# Exploring a minibinder interface through substitutions

The target is dTDP-4-dehydrorhamnose 3,5-epimerase from Limnobacter.

Target sequence: MKVRPANLPGLWVIQPTLYTDARGTFFERFNAMAFEKLTGEVPTFVQTCESHSTNANTLRGLHLQLAPKAQGKLVWVQQGAVKDVVVDVRPESPTFGQHEVLELSEKNGLQLWIPSGFAHGFLTLTDNTVFQYQVTDYYSPEHERCIAWNDPDLNVNWGVMGQPIVSEKDKKGMSWVDFKKSAQNQVRV

Starting binder sequence: MSSEDRPWLDFESIFKLALEVRNLSDEEMEEILRRYGFLSPEHFKFPEKYRRMTPEELREYLER

Predicted starting complex, target first:
């Protein structure tokens, strides 16, 4: 495993080590001891999840869970490619309200560690994209929040060509201004 | 700067970096860490314990 810090503090890009022989390829999807030694982070994953998006240009997000059900996430693409988006919503962060866009794909094999206090989403770049992730706390509908993917103050550079495919729930994401008023103090610090 | 321009870190690069910075002032260490894409100590904090280990202790720890 090797790691690279992203631009927003606490994000880690991860490259697994591939081992290839006559049978094919093996790698550790995650090695917690190596990750701790390289980053100092010690996540405990409690759910592993998968989504399949039939069409390219499918957009999911921007999602987080508020305290006390805040989630760290380890994310990767099993099949296809995405633009992965994170927004720093930690109230006392020097990068509060800033975003970062990274390409994750089957081809690049990259993974992203997203600590709690980030909103997360992705835009699929291929048909039949399979997105997988692990989270550090259980799904909690009561604590789940969605921030509008197209919010003009966040101004996320998704690079969408035309209208993306978005769920009805995600179309109704709250504005950045409203999130700051109502939920900001409930983000894990 | 794109996050793609930052250097990769593995056990060997962590070991070399720890040796390079172990006897430096905090200011001198921060200058070197910026070359590796650590923008400030608060942004990406290098493990201080690696500076206090002997080269042999650190190699054993990382290879464990």

All structures and binding effects here are computed predictions, with no experimental measurements behind them.

## Mutant 1

Problem: How does the starting binder respond to R to Y at position 6 and L to K at position 39, both in loops?

Solution: Predicted affinity rises, making this the running best. R6 packs against target R4 and P5 and hydrogen-bonds to target P5 and N7, whereas Y6 only brushes that stretch. K39 comes just within reach of target N7. These lighter contacts do not explain the gain.

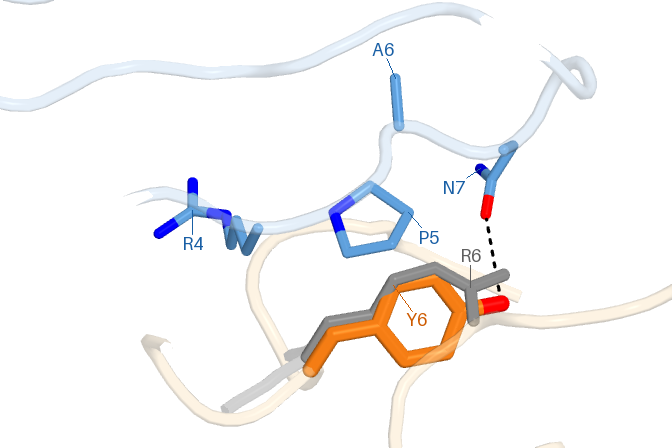
Position 6 changes from R (gray, old) to Y (orange, new) beside target R4, P5, A6 and N7 (blue). These views use one predicted model apiece and draw its polar contacts as dashes; the text counts only contacts that most of the models share.

## Mutant 2

Problem: What follows from the loop substitutions P to M at position 7 and L to M at position 9?

Solution: The pair is expected to hurt binding and is dropped. M9 keeps the backbone hydrogen bond to target V3 and adds packing on target W12, but binder S3 loses its hold on target R4, A6 and N7. Removing the rigid proline may loosen this loop.

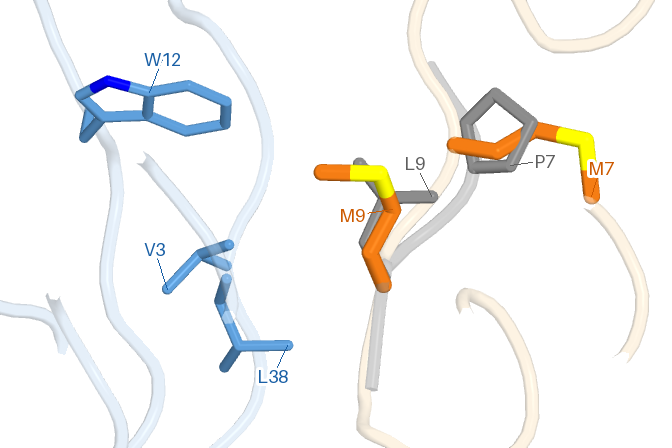
The substitutions P to M at position 7 and L to M at position 9 appear with target V3, W12 and L38.

## Mutant 3

Problem: What happens with W to L at position 8, in a loop, and Y to F at position 50, in helix 3?

Solution: Predicted affinity falls sharply, and neither is kept. The mutant cannot be placed reliably on the target. In the running best, W8 covers a broad patch of target strands and Y50 hydrogen-bonds to the backbone of target K37. Losing either the large ring or the hydroxyl could matter.

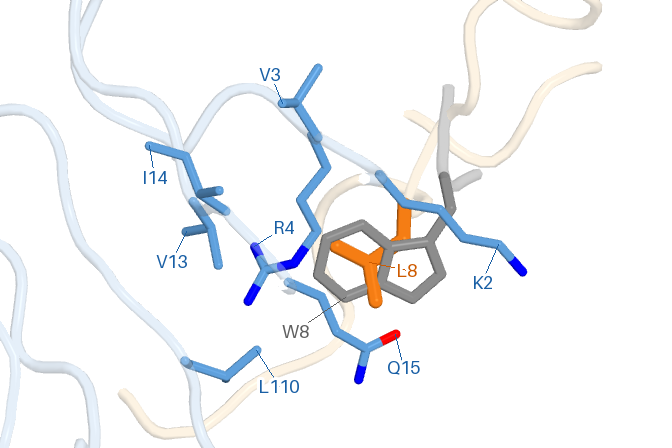
The W to L substitution at position 8 appears with target K2, V3, R4, V13, I14, Q15 and L110.

## Mutant 4

Problem: How does Y to E at position 36, in helix 2, affect binding?

Solution: It is predicted to diminish binding greatly and is discarded. Y36 only grazes target P5, and E36 makes no lasting contact. Binder F38 also loses its packing on target P5, so the tyrosine may support neighboring binder residues in a way glutamate cannot.

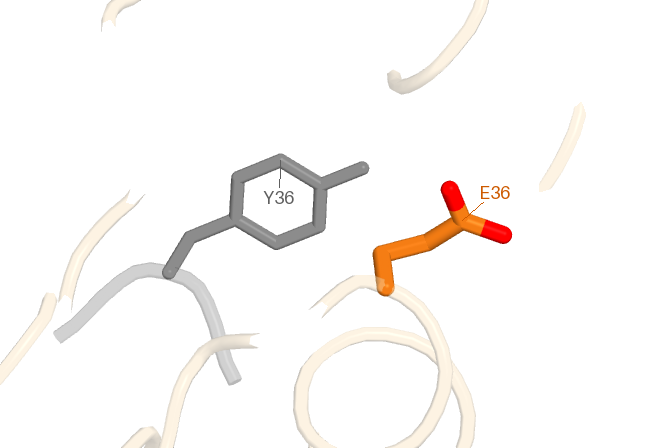
The Y to E substitution at position 36 is shown with the old binder overlaid on the new pose and no target residue close enough to draw.

## Mutant 5

Problem: What comes of Y to W at position 6 with H to F at position 43, in helix 3?

Solution: Predicted affinity falls, so the running best stands. W6 settles against target P5, and F43 packs on target P9 as histidine does. Aromatic rings often suit proline, so these contacts leave the decline unexplained.

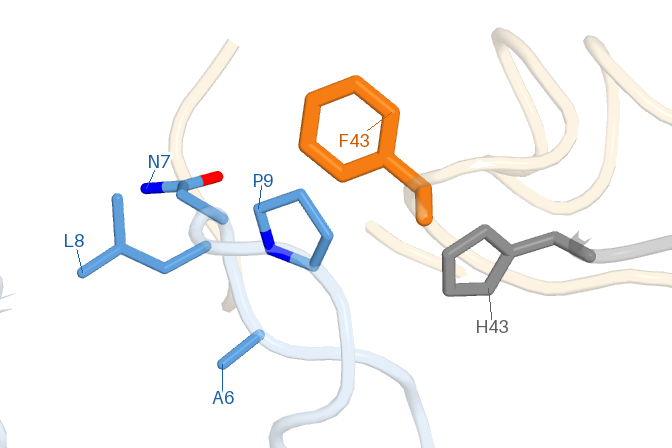
The H to F substitution at position 43 appears with target A6, N7, L8 and P9, the old binder overlaid on the new pose.

## Mutant 6

Problem: What do H to Q at position 43 and K to R at position 49 do in helix 3?

Solution: Together they are expected to help, and both carry forward. Q43 retains the packing on target P9, position 49 stays off the target, and binder F46 gains contact with target G40. Flexible, polar glutamine may suit this target loop, though its effect is not isolated.

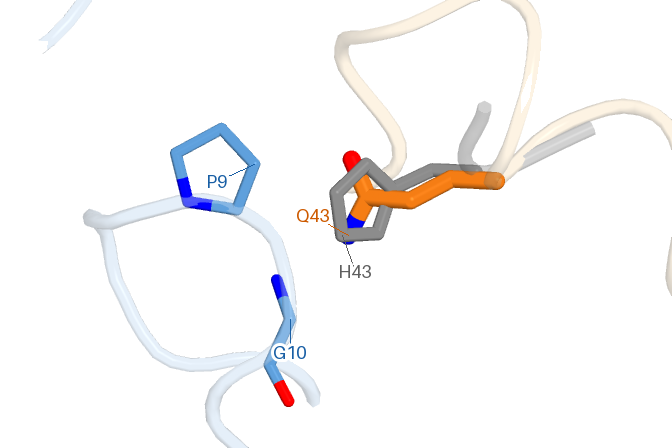
The H to Q substitution at position 43 appears with target P9 and G10.

## Mutant 7

Problem: How do three helix substitutions fare: I to T at position 14, Y to K at position 36 and Y to F at position 61?

Solution: They are expected to hurt badly and are set aside. T14 still skims target L38, and F61 preserves the contacts with target K37. K36 loses touch with target P5, while binder F38 leaves target W12. As in mutant 4, removing Y36 may unsettle its neighbors.

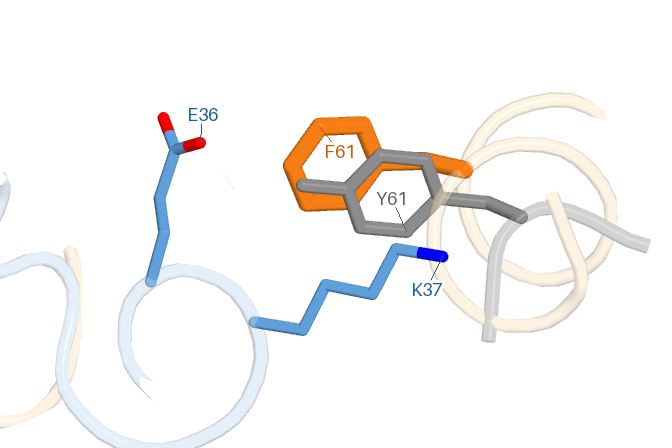
The Y to F substitution at position 61 appears with target E36 and K37.

## Mutant 8

Problem: What is the effect of P to I at position 41, in helix 3?

Solution: Predicted affinity drops, so proline stays. Neither side chain contacts the target consistently, yet binder K39 loses its hydrogen bond to target N7, and binder F46 leaves target K37 and L38. Proline probably helps position this helix.

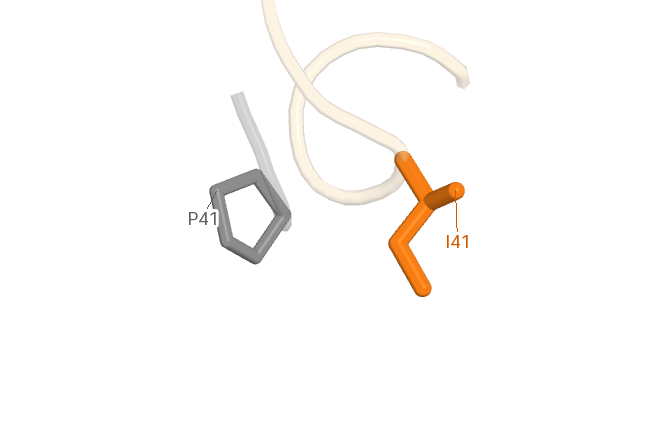
The P to I substitution at position 41 is shown, with no target residue near enough to draw.

## Mutant 9

Problem: What results from I to L at position 14, in helix 1, and L to D at position 62, in helix 4?

Solution: The pair is predicted to diminish binding severely and is abandoned. Light contacts give way to L14 packing on target L38 and a salt bridge from D62 to target K37. However, binder F11 loses target A34 and L38. An exposed salt bridge may not compensate for displaced hydrophobic packing.

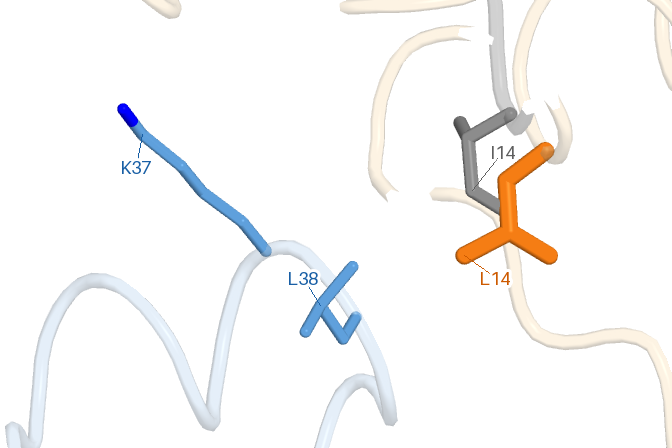
The I to L substitution at position 14 appears with target K37 and L38.

## Mutant 10

Problem: What about E to D at position 4, in a loop, plus Y to N at position 61 and L to M at position 62?

Solution: Predicted affinity declines, and none is retained. D4 forms a salt bridge with target R4, and M62 packs on target K37. N61 keeps the backbone hydrogen bond to that lysine but loses the ring's packing, and binder F46 leaves it too. Covering lysine's hydrocarbon stem may matter more than adding charge pairs.

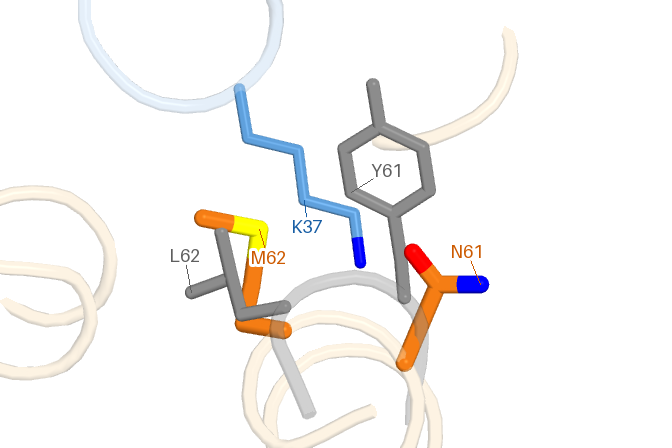
The substitutions Y to N at position 61 and L to M at position 62 appear with target K37.

## Mutant 11

Problem: What does W to L at position 8 do alone?

Solution: It is expected to hurt greatly, so tryptophan remains. L8 still packs on target K2, V3, R4 and Q15 but no longer reaches V13, I14 or L110. Leucine appears too small to cover this hydrophobic patch, which could by itself account for mutant 3.

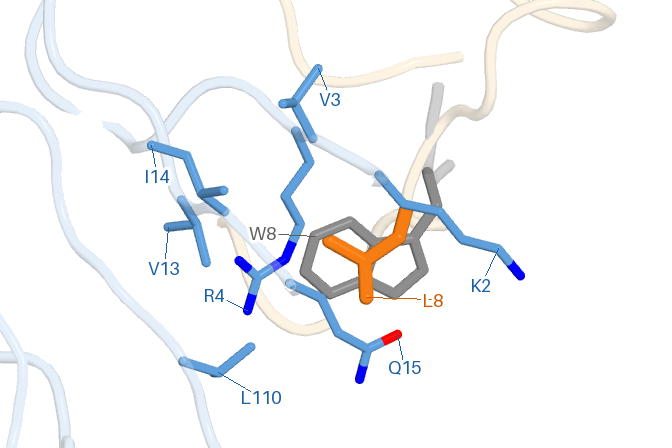
The W to L substitution at position 8 appears with target K2, V3, R4, V13, I14, Q15 and L110.

## Mutant 12

Problem: How do the loop substitutions S to D at position 2 and F to W at position 38 play out?

Solution: Predicted affinity falls steeply, leaving the running best unchanged. D2 remains marginal to target N7, and W38 still packs on target P5 and W12. Binder S3 loses its hydrogen bond to target E100, and binder F46 leaves target K37 and G40. Either added charge or added bulk might shift the binder.

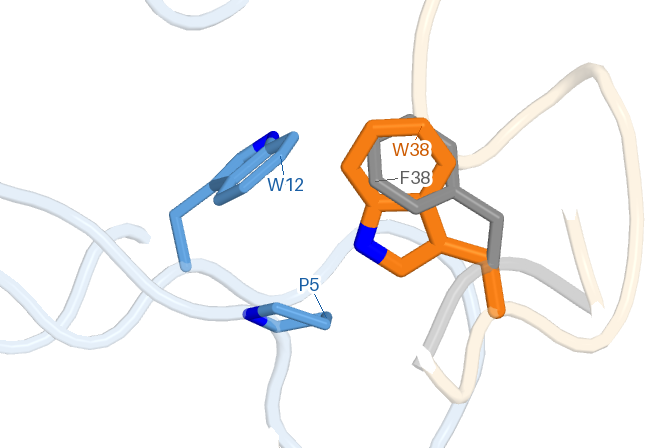
The F to W substitution at position 38 appears with target P5 and W12.

## Mutant 13

Problem: What happens with F to L at position 11, in helix 1?

Solution: This substitution is predicted to boost binding and joins the running best. L11 gives up target A34 but keeps K37 and L38, while binder L62 gains packing on target K37. The smaller hydrophobic side chain may let the binder sit more snugly against this target helix.

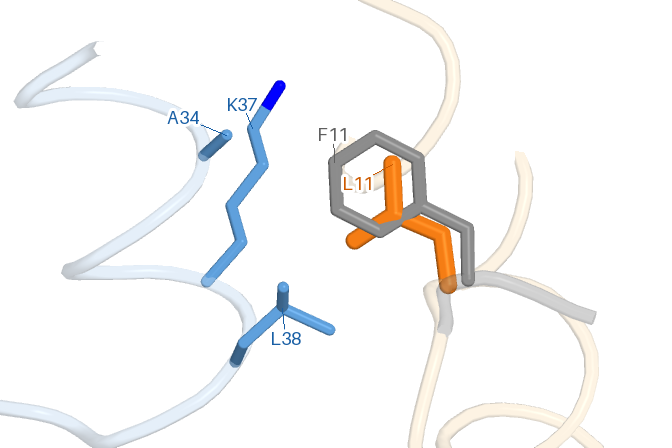
The F to L substitution at position 11 appears with target A34, K37 and L38.

## Mutant 14

Problem: What follows from S to D at position 13, in helix 1, with Y to F at position 50?

Solution: A large fall in predicted affinity rules the pair out. Position 13 stays clear of the target. F50 lacks the hydroxyl that bonds to the backbone of target K37, and binder F46 loses target L38, T39 and G40. That bond plausibly steadies helix 3, though D13 may also contribute.

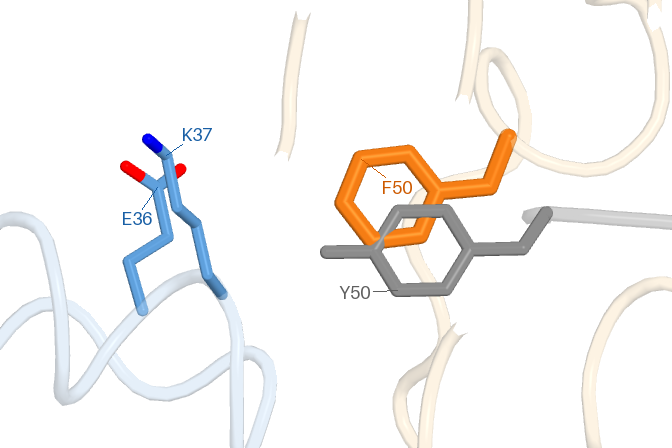
The Y to F substitution at position 50 appears with target E36 and K37.

## Mutant 15

Problem: How do L to E at position 9 and R to E at position 64, the final residue, affect binding?

Solution: They are expected to hurt severely and are not kept. No dependable bound arrangement emerges. In the running best, L9 and R64 use their backbones to hydrogen-bond to target V3 and K37, respectively. Glutamate could do likewise, so lost hydrophobicity or altered charge is a likelier cause.

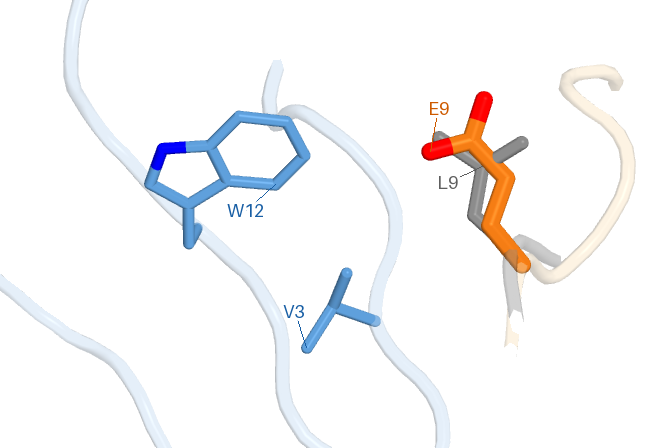
The L to E substitution at position 9 appears with target V3 and W12.

## Mutant 16

Problem: What comes of V to I at position 21, in helix 1, with F to K at position 44 and P to L at position 47, in helix 3?

Solution: Predicted affinity rises, and all three carry forward. None contacts the target consistently, before or after. Elsewhere, binder Y6, I14 and K39 gain packing on target P5, L38 and P9, respectively, suggesting an indirect effect on the binder's shape.

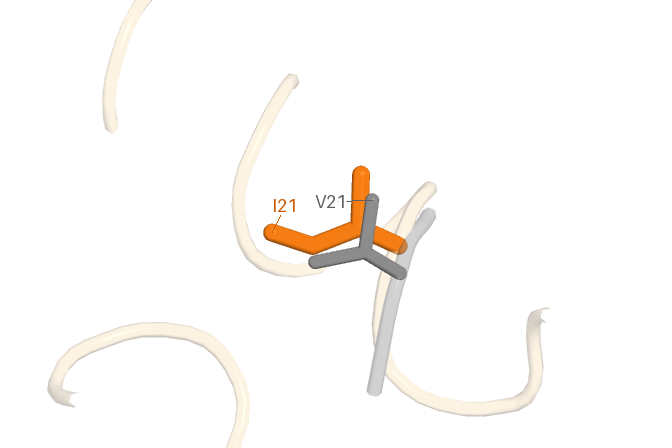
The V to I substitution at position 21 is shown, with no target residue near enough to draw.

## Mutant 17

Problem: What results from Y to F at position 6, W to L at position 8 and F to A at position 46, in helix 3?

Solution: The combination is predicted to diminish binding greatly and is discarded. F6 keeps target P5, but L8 again misses target V13, I14 and L110. A46 only grazes target G40, whereas phenylalanine covers K37 through G40. Shrinking both side chains probably leaves too much surface uncovered.

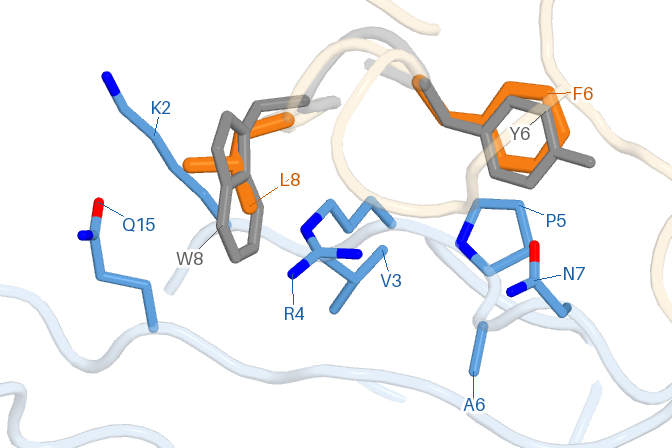
The substitutions W to L at position 8 and Y to F at position 6 appear with target K2, V3, R4, P5, A6, N7 and Q15.

## The final design

Mutant 16 is best overall, with predicted affinity far above the start and a confidently modelled interface. Its accumulated substitutions leave binder Y6, L11, I21, K39, Q43, K44, L47 and R49.

Final binder sequence: MSSEDYPWLDLESIFKLALEIRNLSDEEMEEILRRYGFKSPEQKKFLERYRRMTPEELREYLER

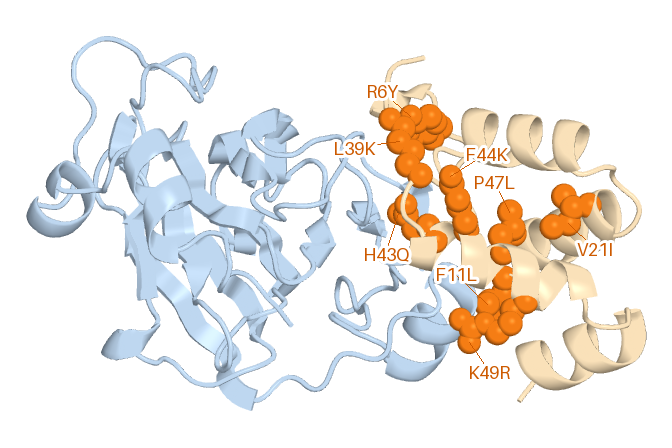
The whole final complex shows the target in pale blue, the binder in pale orange and side chains differing from the start as orange spheres.

## What this target wants

The predictions favor a large aromatic at binder position 8, where tryptophan spans the target's strands and L110. Beside it, binder S3 and L9 hydrogen-bond to target R4 and V3. Around target P5 through W12, the favored design combines packing by binder Y6 and F38 with hydrogen bonds from K39 and Q43.

At target K37 and L38, the predictions favor leucine over phenylalanine at binder position 11, with hydrophobic cover from binder I14, F46, Y61 and L62 and a hydroxyl from Y50. Several of these preferences remain tentative, resting on contacts or combined substitutions.

The predictions argue against shrinking W8, putting a charge in place of Y36, or replacing P41 with isoleucine, although the last two positions make little or no target contact. Mutants that add salt bridges while losing packing are also disfavored.